# Design review: a nanobody against an archaeal NYN domain-containing protein

Target, an NYN domain-containing protein from unclassified Archaea (possibly a single domain of it): MIKNIIFDGNGIIYKHTIDGDGHKKRTLKKRGVRKKLKELKNYYSLYILTDGVAKIETKIRALKRMRVYKYFKKIIATYQLRMSKKKNYKVFIKAMEIWEINAKNTVFIGHDKREIKNAKKSGLTTIQTHDITKLTEL

Starting binder, a 118-residue nanobody (VHH): QVKLEESGGGLVQAGGSLRLSCAASGSISSINMIGWFRQAPGKEREFVADILLSTNTGYYADSVKGRFTIYRDNYKNTVYLQMNSLKPEDTAVYYCNAQNVLKNKDYWGQGTQVTVSS

Computed backbone of the complex, before any changes:
Amino acid sequence: MIKNIIFDGNGIIYKHTIDGDGHKKRTLKKRGVRKKLKELKNYYSLYILTDGVAKIETKIRALKRMRVYKYFKKIIATYQLRMSKKKNYKVFIKAMEIWEINAKNTVFIGHDKREIKNAKKSGLTTIQTHDITKLTEL
Amino acid sequence: QVKLEESGGGLVQAGGSLRLSCAASGSISSINMIGWFRQAPGKEREFVADILLSTNTGYYADSVKGRFTIYRDNYKNTVYLQMNSLKPEDTAVYYCNAQNVLKNKDYWGQGTQVTVSS
């Protein structure tokens, strides 16, 4: 029985857009993401495991501005773990150990084939998608 | 705060072994992992290994897998890095690092020199 969901950040929860000054800005991946997260939080503990060079504080501020931060129990940027999702499957194991959650009741939702392969190798159930608003059940 | 004190560095010939020690003191109850980084002259500091304190599980950079082992003394707040089959390219200052991942806080030791001669 699934109790936990680990989300990829970029490409799943949010996307990068360029503002009028040429600076990157994070916006929700699409309409309906916030509603889906609110729905899922009623049944699951929600986490983000995200790659990228931006400091975790910057990512948290973006999630707060998008008004979705409150749905997540914990967030880790993979640089904090000295590994990446694409290169080392053990990053999932290390994150789960820090969060004190078990792979057997946890699903990883991402879009990248390499990350999905590594998540499977770490023992996670996986869903590969580009759109979480279409999820019907876990 | 957290204080980290490294020891065990030195000069060794290629193929030899050294053991580094990192003694941690202070407010260590919230630390998730303790580990080692290294920095050679003119290069950026790079990750070597760390140990997750809750499970005593070690994690390693690819360049040291199979040669280095990280472990912890259960009775002391001391983490060890056993370095075997040392190569000249392992020459660096080795820094102990303690991390509270959830609070995004890092603490650093003063460093200990490891020199591997050919």
């Amino acid at each position: 029985m699934i109790k936990n969901i680990i989300f990829d950040g970029n490409g799943i929860i949010y996307k990068h857009t360029i503002d009028g000054d040429g600076h990157k800005k994070r916006t929700l991946k699409k309409r309906g993401v916030r509603k889906k997260l609110k729905e899922l939080k009623n049944y699951y503990s929600l986490y983000i495991l995200t790659d990228g060079v931006a400091k975790i504080e910057t990512k948290i501020r973006a999630l707060k501005r998008m008004r979705v931060y409150k749905y997540f129990k914990k967030i880790i940027a993979t640089y904090q773990l000295r590994m990446s999702k694409k290169k080392n499957y053990k990053v999932f194991i290390k994150a789960m150990e820090i969060w004190e959650i078990n792979a057997k009741n946890t699903v990883f939702i991402g879009h990248d084939k390499r990350e999905i392969k590594n998540a499977k190798k770490s023992g996670l159930t996986t869903i590969q998608t580009h759109d979480i608003t279409k999820l019907t059940e876990l | 705060q957290v204080k980290l004190e490294e020891s065990g560095g030195g000069l060794v010939q290629a193929g030899g072994s050294l053991r580094l020690s990192c003694a941690a003191s202070g407010s260590i109850s919230s630390i998730n992992m303790i580990g080692w980084f290294r920095q050679a002259p003119g290069k950026e500091r790079e990750f070597v290994a760390d140990i997750l304190l809750s499970t005593n599980t070690g994690y390693y950079a690819d360049s040291v897998k199979g040669r280095f082992t990280i472990y912890r003394d259960n009775y002391k707040n001391t983490v060890y890095l056993q370095m075997n089959s040392l190569k000249p390219e392992d020459t660096a200052v080795y820094y102990c690092n303690a991390q509270n991942v959830l609070k995004n806080k890092d603490y650093w030791g003063q460093g200990t020199q490891v020199t591997v001669s050919s």

The site is largely helical. Target residues K94, E97 and I98 share a helix face, bordered by K74 and I76 on a strand, I56, E57 and Q80 on other helices, and R82 and M83 in a loop. The nanobody meets the helix face mainly through CDR1 and CDR2, reaches the strand and Q80 through CDR3, and rests framework residues F37 and F47 against R82. Numbering runs sequentially along each chain, with no antibody scheme.

All structures and changes in binding described here are computed, not measured. Each candidate is built on the baseline, the best design up to that point, and compared with it. Mutations are always in the binder.

## CDR3 and the R82 side of the site

D106E lengthens a CDR3 aspartate that forms a salt bridge with the target's R82. In this variant, the predicted bond with the target is stronger than in the baseline. E106 makes the same salt bridge, so the extra methylene perhaps lets the carboxylate meet the arginine with less strain. D106E joins the baseline.

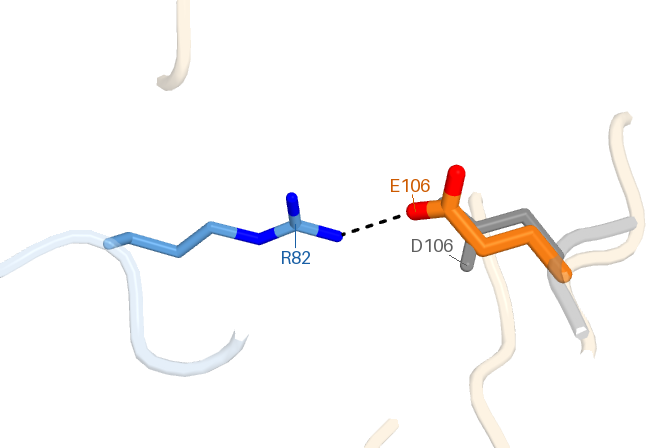
D106E beside target R82, with the old side chain in gray, the new one in orange and the target's residues in blue. The close-ups each come from a single predicted structure, whose polar contacts are dashed; a bond that most other predictions lack is treated as absent in the text.

K103A trims a CDR3 lysine that has no lasting contact with the target. The binder is expected to hold the target about as before. The alanine makes no steady contact either, and binder N104 loses its hydrogen bond to target E57, which suggests that neither the lysine nor that bond matters much. The baseline keeps K103.

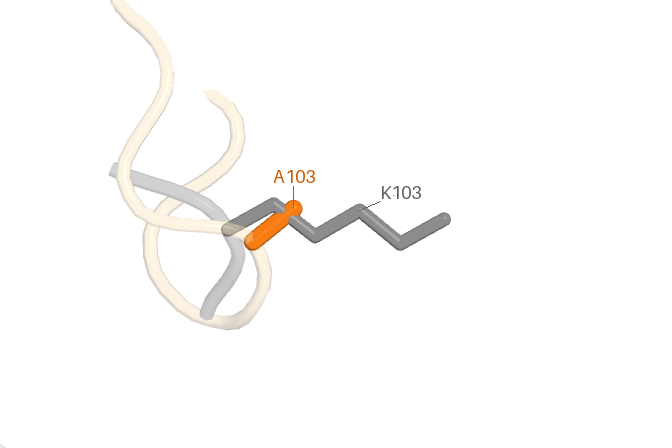
K103A, with no target residue near enough to be drawn.

## CDR1 and CDR2 along the helix face

Y59Q replaces a CDR2 tyrosine lying against target M83 and K94. Predicted affinity goes down. Q59 hydrogen-bonds to the backbone of target L81 but gives up the ring's packing. Binder L52 picks up K94, while hydrogen bonds from CDR3 to target R82, Q80 and E57 disappear. A flexible amide is probably a poor substitute for a broad ring against methionine and the aliphatic part of lysine. Y59 stays.

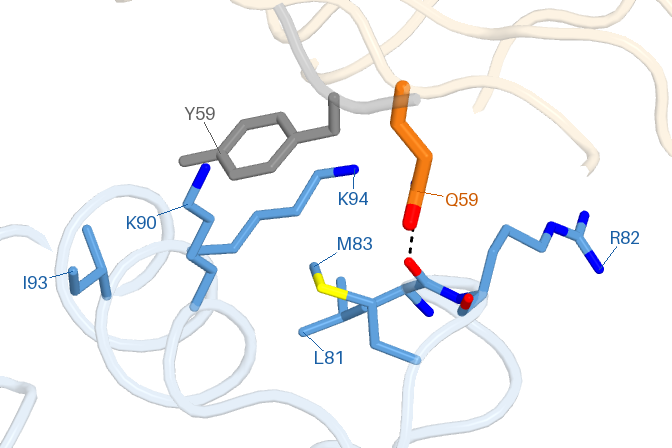
Y59Q among target residues including L81, M83, K90 and K94.

N32P alters a CDR1 asparagine that only grazes target I98. The modelled bond with the target is weaker than in the baseline. Proline finds no steady contact, neighboring M33 comes off target K94, and CDR3 loses hydrogen bonds to Q80 and E57. Proline's constrained backbone may distort CDR1 and shift the residues around it. The mutation is dropped.

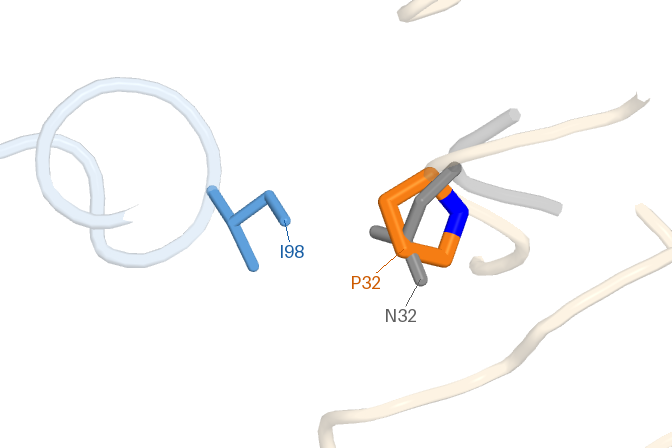
N32P near target I98.

N32Q/T55S changes that same asparagine along with a CDR2 threonine resting on target E97. With this pair, the binder is predicted to bind more avidly. Q32 settles against I98, S55 hydrogen-bonds to E97 through both side chain and backbone, and binder S54 bonds to E97 as well. Binder M33 gains target L81 and L52 gains K94, although V101's backbone bond to Q80 and N104's bond to E57 are lost. Longer reach at 32 and a closer polar fit around E97 are both plausible causes, and this candidate cannot separate them. Both mutations are carried forward.

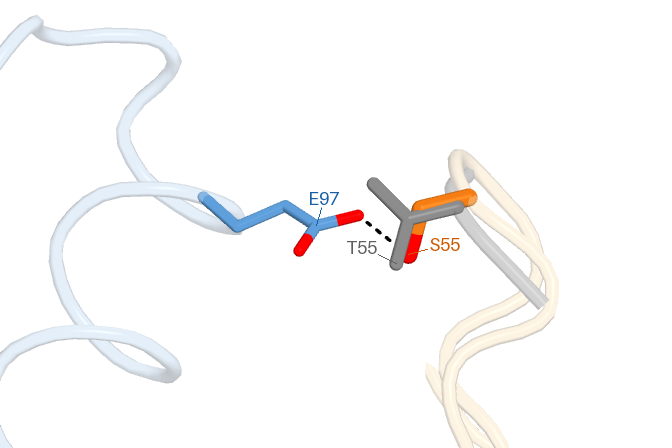
T55S, one mutation of the pair, beside target E97.

## The center and flanks of the site

M33F/N104I replaces the CDR1 methionine lying on target L81 and K94, and the CDR3 asparagine that touches I56 and hydrogen-bonds to Q80. Predicted affinity falls steeply. No reliable binding arrangement emerges, so there are no new contacts to read. A rigid ring may crowd position 33, and isoleucine cannot make the side-chain bond to Q80, but either mutation could be responsible. Neither is kept.

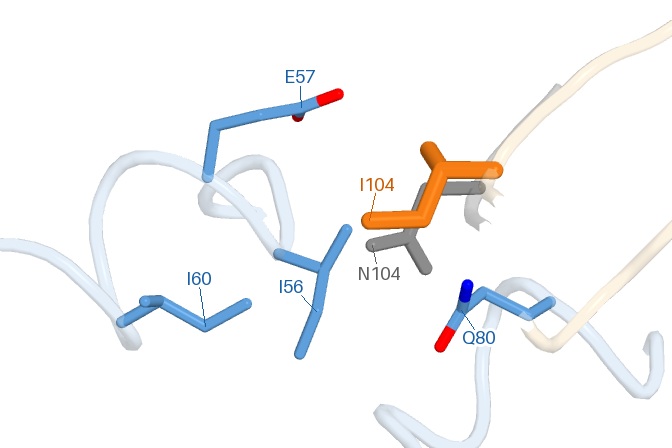
N104I, from the double mutant, with target I56, E57, I60 and Q80.

Y59N/E106M changes the tyrosine, now spanning target M83, K90 and K94, and the glutamate paired with R82. The computed bond with the target is far weaker than in the baseline. N59 reaches only M83, and the uncharged M106 merely brushes R82. Lost packing and the lost salt bridge probably both contribute, in unknown shares. The baseline stands.

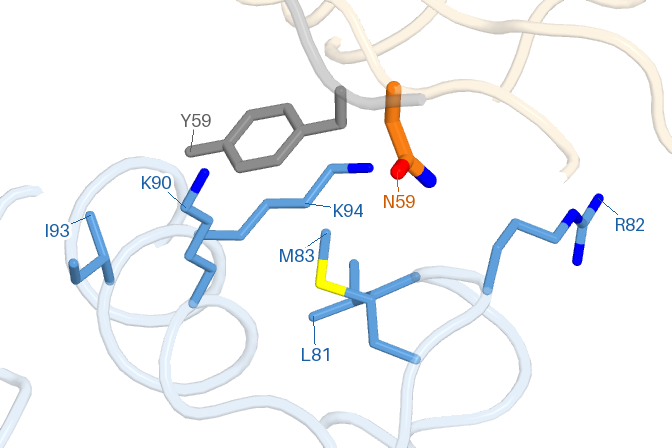
Y59N, from the double mutant, with target residues including M83, K90 and K94.

## Around K94, E97 and I98

L52P replaces a CDR2 leucine that lies across target K94, E97 and I98. The binder is expected to bind less avidly. Proline retains only E97, and the loop rearranges: binder S54 trades its bond to the E97 side chain for one to the backbone and touches target E100, while S55 rests on E97 but loses its backbone bond. Binder M33 also leaves L81. Proline likely covers too little of the helix and disturbs the serines. L52 stays.

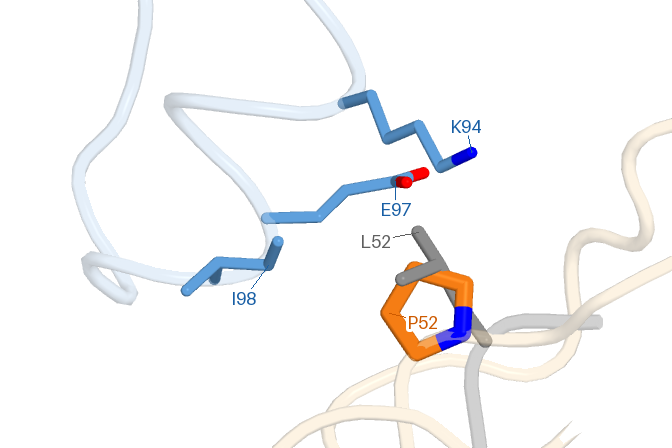
L52P facing target K94, E97 and I98.

M33L exchanges the methionine on target L81 and K94 for a branched side chain of similar size. Predicted affinity goes up. L33 keeps K94 and lets go of L81, so the contacts do not explain the gain. One possibility is that leucine, being less flexible, gives up less freedom on binding. M33L enters the baseline.

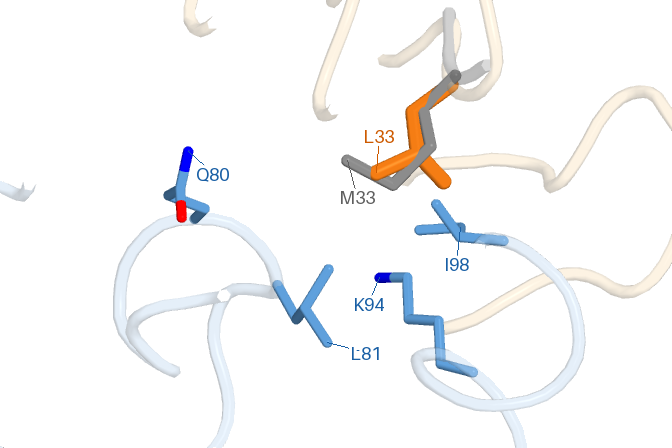
M33L with target Q80, L81, K94 and I98.

L52I/V101T changes the leucine across target K94, E97 and I98, and a CDR3 valine nestled against I76 and I98. The predicted bond with the target is weaker than in the baseline. I52 keeps the same partners, but T101 only skims I75, Q80 and I98. The CDR2 serines lose their hydrogen bonds to E97, although binder T57 gains one and L33 reaches I98. Branching nearer the backbone at 52 may displace the loop, or a hydroxyl at 101 may suit its hydrophobic surroundings poorly. The pair is set aside.

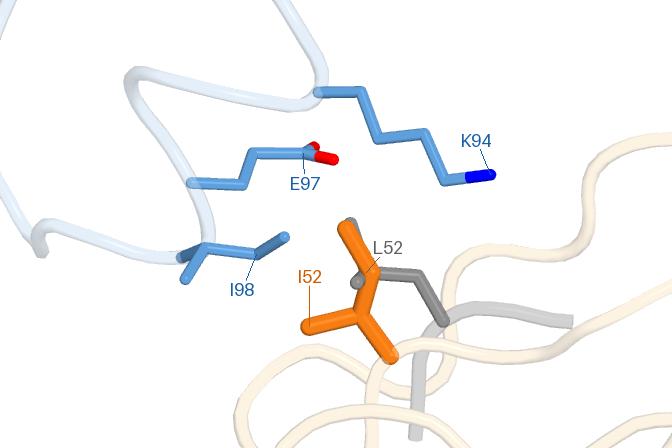
L52I, from the double mutant, against target K94, E97 and I98.

L33I/N104L replaces the leucine on target K94 and the asparagine that touches I56 and bonds to Q80. The binder is predicted to hold the target less avidly. I33 lies on I98 instead of K94, and L104 lies against I56 and E57 without bonding to Q80. Either the shift at 33 or the missing polar contact could account for the decline. Neither mutation is retained.

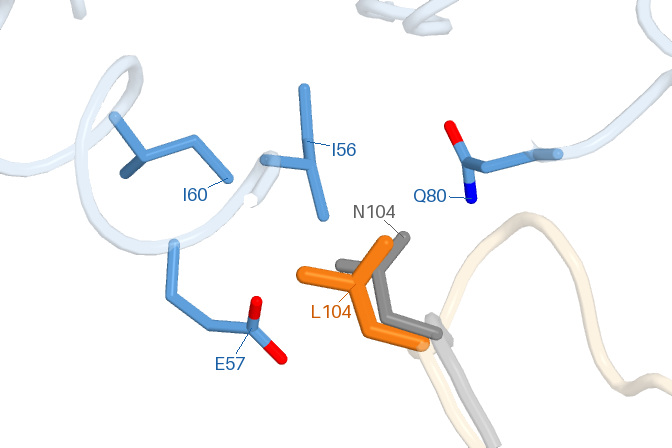
N104L, from the double mutant, with target I56, E57, I60 and Q80.

Q32T shortens the CDR1 glutamine resting on target I98. Predicted affinity goes down. T32 has no lasting contact, and binder S55 loses its backbone bond to E97. CDR3 regains hydrogen bonds to target R82, Q80 and E57, evidently without making up the difference. As a single mutation, this supports a role for Q32 itself, probably through its reach to I98. Q32 stays.

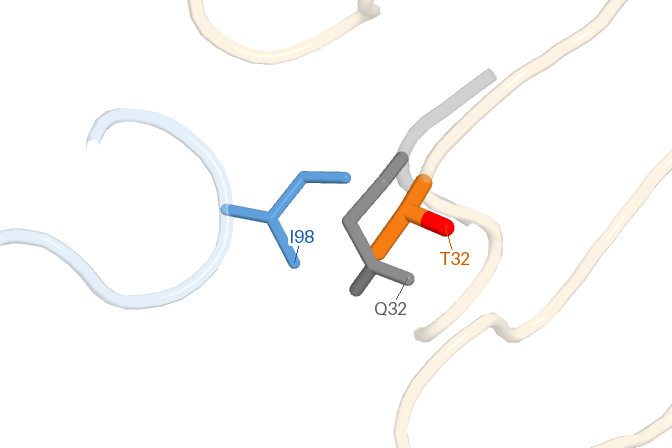
Q32T near target I98.

## Charged and hydrophobic patches

S54R/V101K puts positive charges in place of the serine bonded to target E97 and the valine on I76 and I98. The modelled bond with the target is much weaker than in the baseline. The complex has no dependable predicted arrangement. Arginine could in principle pair with E97 but may be too bulky here, while lysine would bring a charge into a hydrophobic patch. Their effects cannot be separated, and both are discarded.

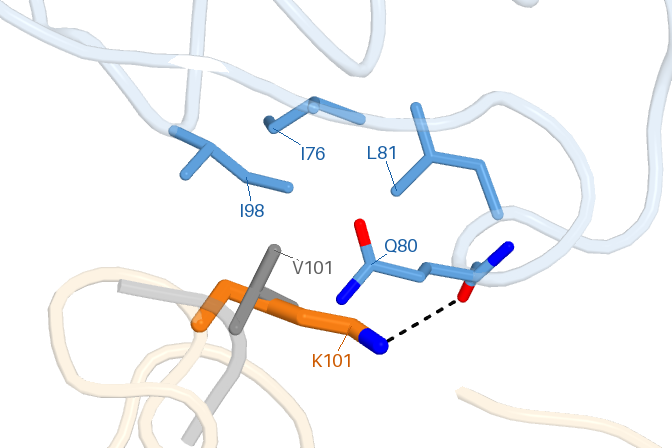
V101K, from the double mutant, with target I76, Q80, L81 and I98.

L52K puts a lysine where leucine covers target K94, E97 and I98. The binder is expected to bind far less avidly. The prediction fails to settle on a trustworthy complex. Although acidic E97 is close, the lysine would also sit by positive K94 and hydrophobic I98, which probably outweighs any attraction. The baseline keeps L52.

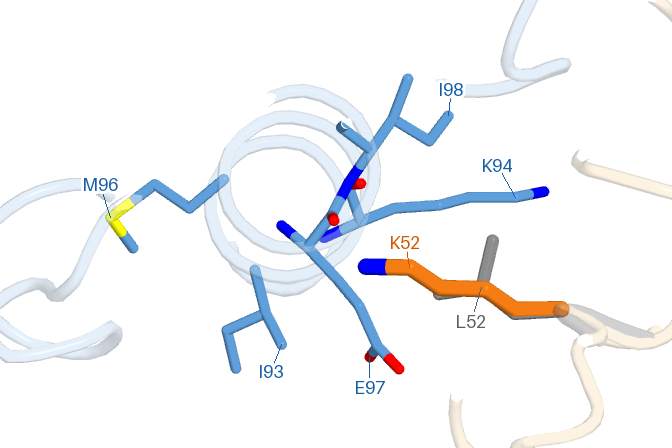
L52K laid onto the earlier design's pose, with target residues including K94, E97 and I98.

N97W enlarges a binder CDR3 asparagine that makes only glancing contact with target R82. Predicted affinity declines. Tryptophan can stack on arginine, but W97 is just as loosely engaged with R82. Binder V101 and N104 recover their hydrogen bonds to Q80 and E57, so the contacts leave the decline unexplained. The large ring may simply be awkward to accommodate. N97 stays.

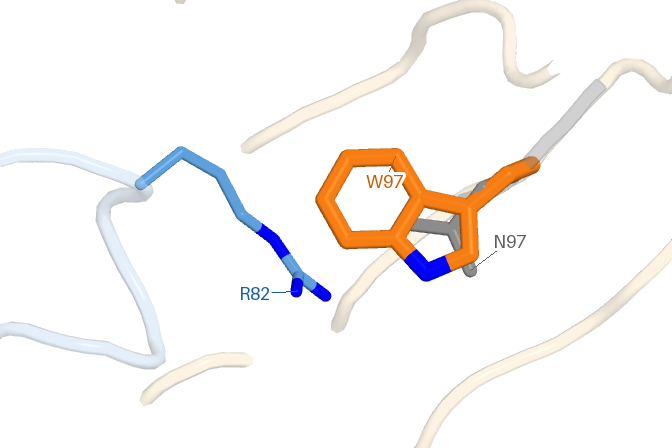
N97W beside target R82.

D50K reverses the charge of the CDR2 aspartate that forms a salt bridge with target K94. The computed bond with the target is far weaker than in the baseline. No convincing docked arrangement remains. The likely cause is that an attractive pair becomes a repulsive one in the middle of the interface. D50 is retained.

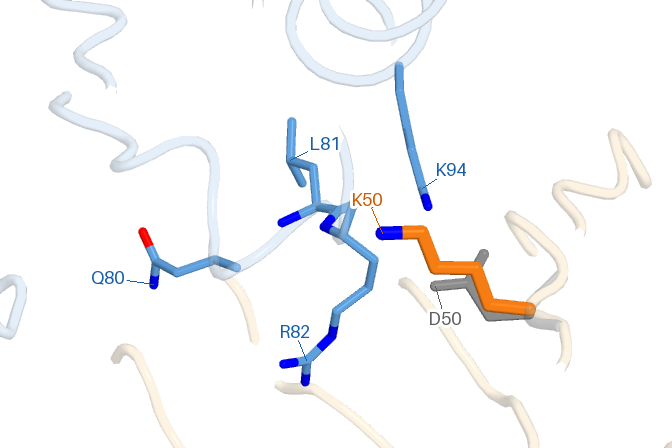
D50K laid onto the earlier design's pose, with target Q80, L81, R82 and K94.

V101S replaces the valine on target I76 and I98 with a smaller, polar residue. The binder is predicted to bind much less avidly. S101 still touches I98 but loses I76. This single mutation suggests that the patch needs nonpolar bulk, in keeping with the declines of the pairs containing threonine or lysine here. V101 stays.

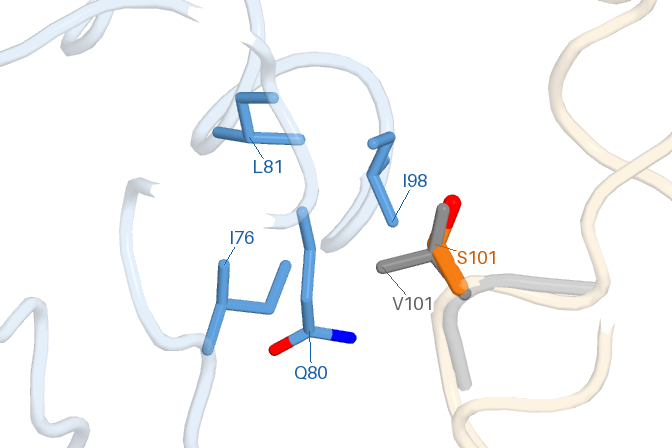
V101S with target I76, Q80, L81 and I98.

## The assembled interface

The best design overall is the M33L candidate, which carries N32Q/M33L/T55S/D106E relative to the start. Its predicted binding is far stronger than the starting nanobody's, and its interface is modelled with confidence.

Final sequence: QVKLEESGGGLVQAGGSLRLSCAASGSISSIQLIGWFRQAPGKEREFVADILLSSNTGYYADSVKGRFTIYRDNYKNTVYLQMNSLKPEDTAVYYCNAQNVLKNKEYWGQGTQVTVSS

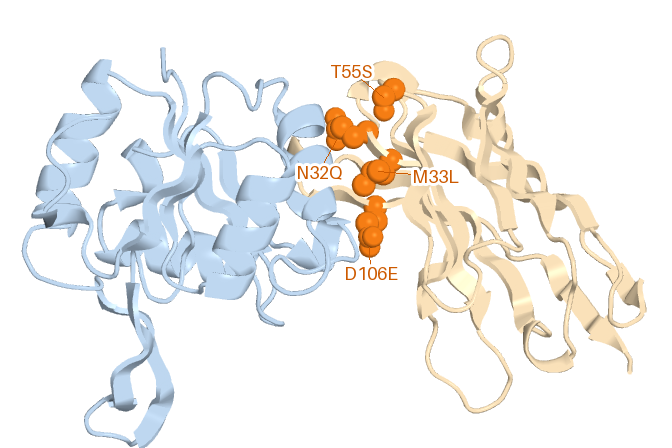
The whole final complex, with the target in pale blue, the binder in pale orange and the side chains that differ from the start as orange spheres.

## What this target wants

The predictions favor acidic partners for the target's basic residues: binder D50 for K94, and glutamate over aspartate at 106 for R82. Binder F37 and F47 also flank R82, though neither is varied.

They favor nonpolar cover across the middle of the site, with binder V101 bridging target I76 and I98, L52 across the helix face, leucine at 33 on K94, and the Y59 ring over M83, K90 and K94. Position 32 does best with glutamine, which reaches I98.

Small polar residues appear to suit the edges, with binder S54 and S55 at target E97 and N104 at Q80, although these positions change only in paired mutations. The hydrogen bonds from N104 to E57 and from the V101 backbone to Q80 seem dispensable, since they vanish in an improved candidate and return in poorer ones.

The predictions argue against lysine at binder positions 50 and 52, proline at 32 or 52, polar residues at 101, a smaller amide in place of Y59, and tryptophan at 97. What they reward are modest changes in length and shape that preserve the salt bridges and the hydrophobic cover.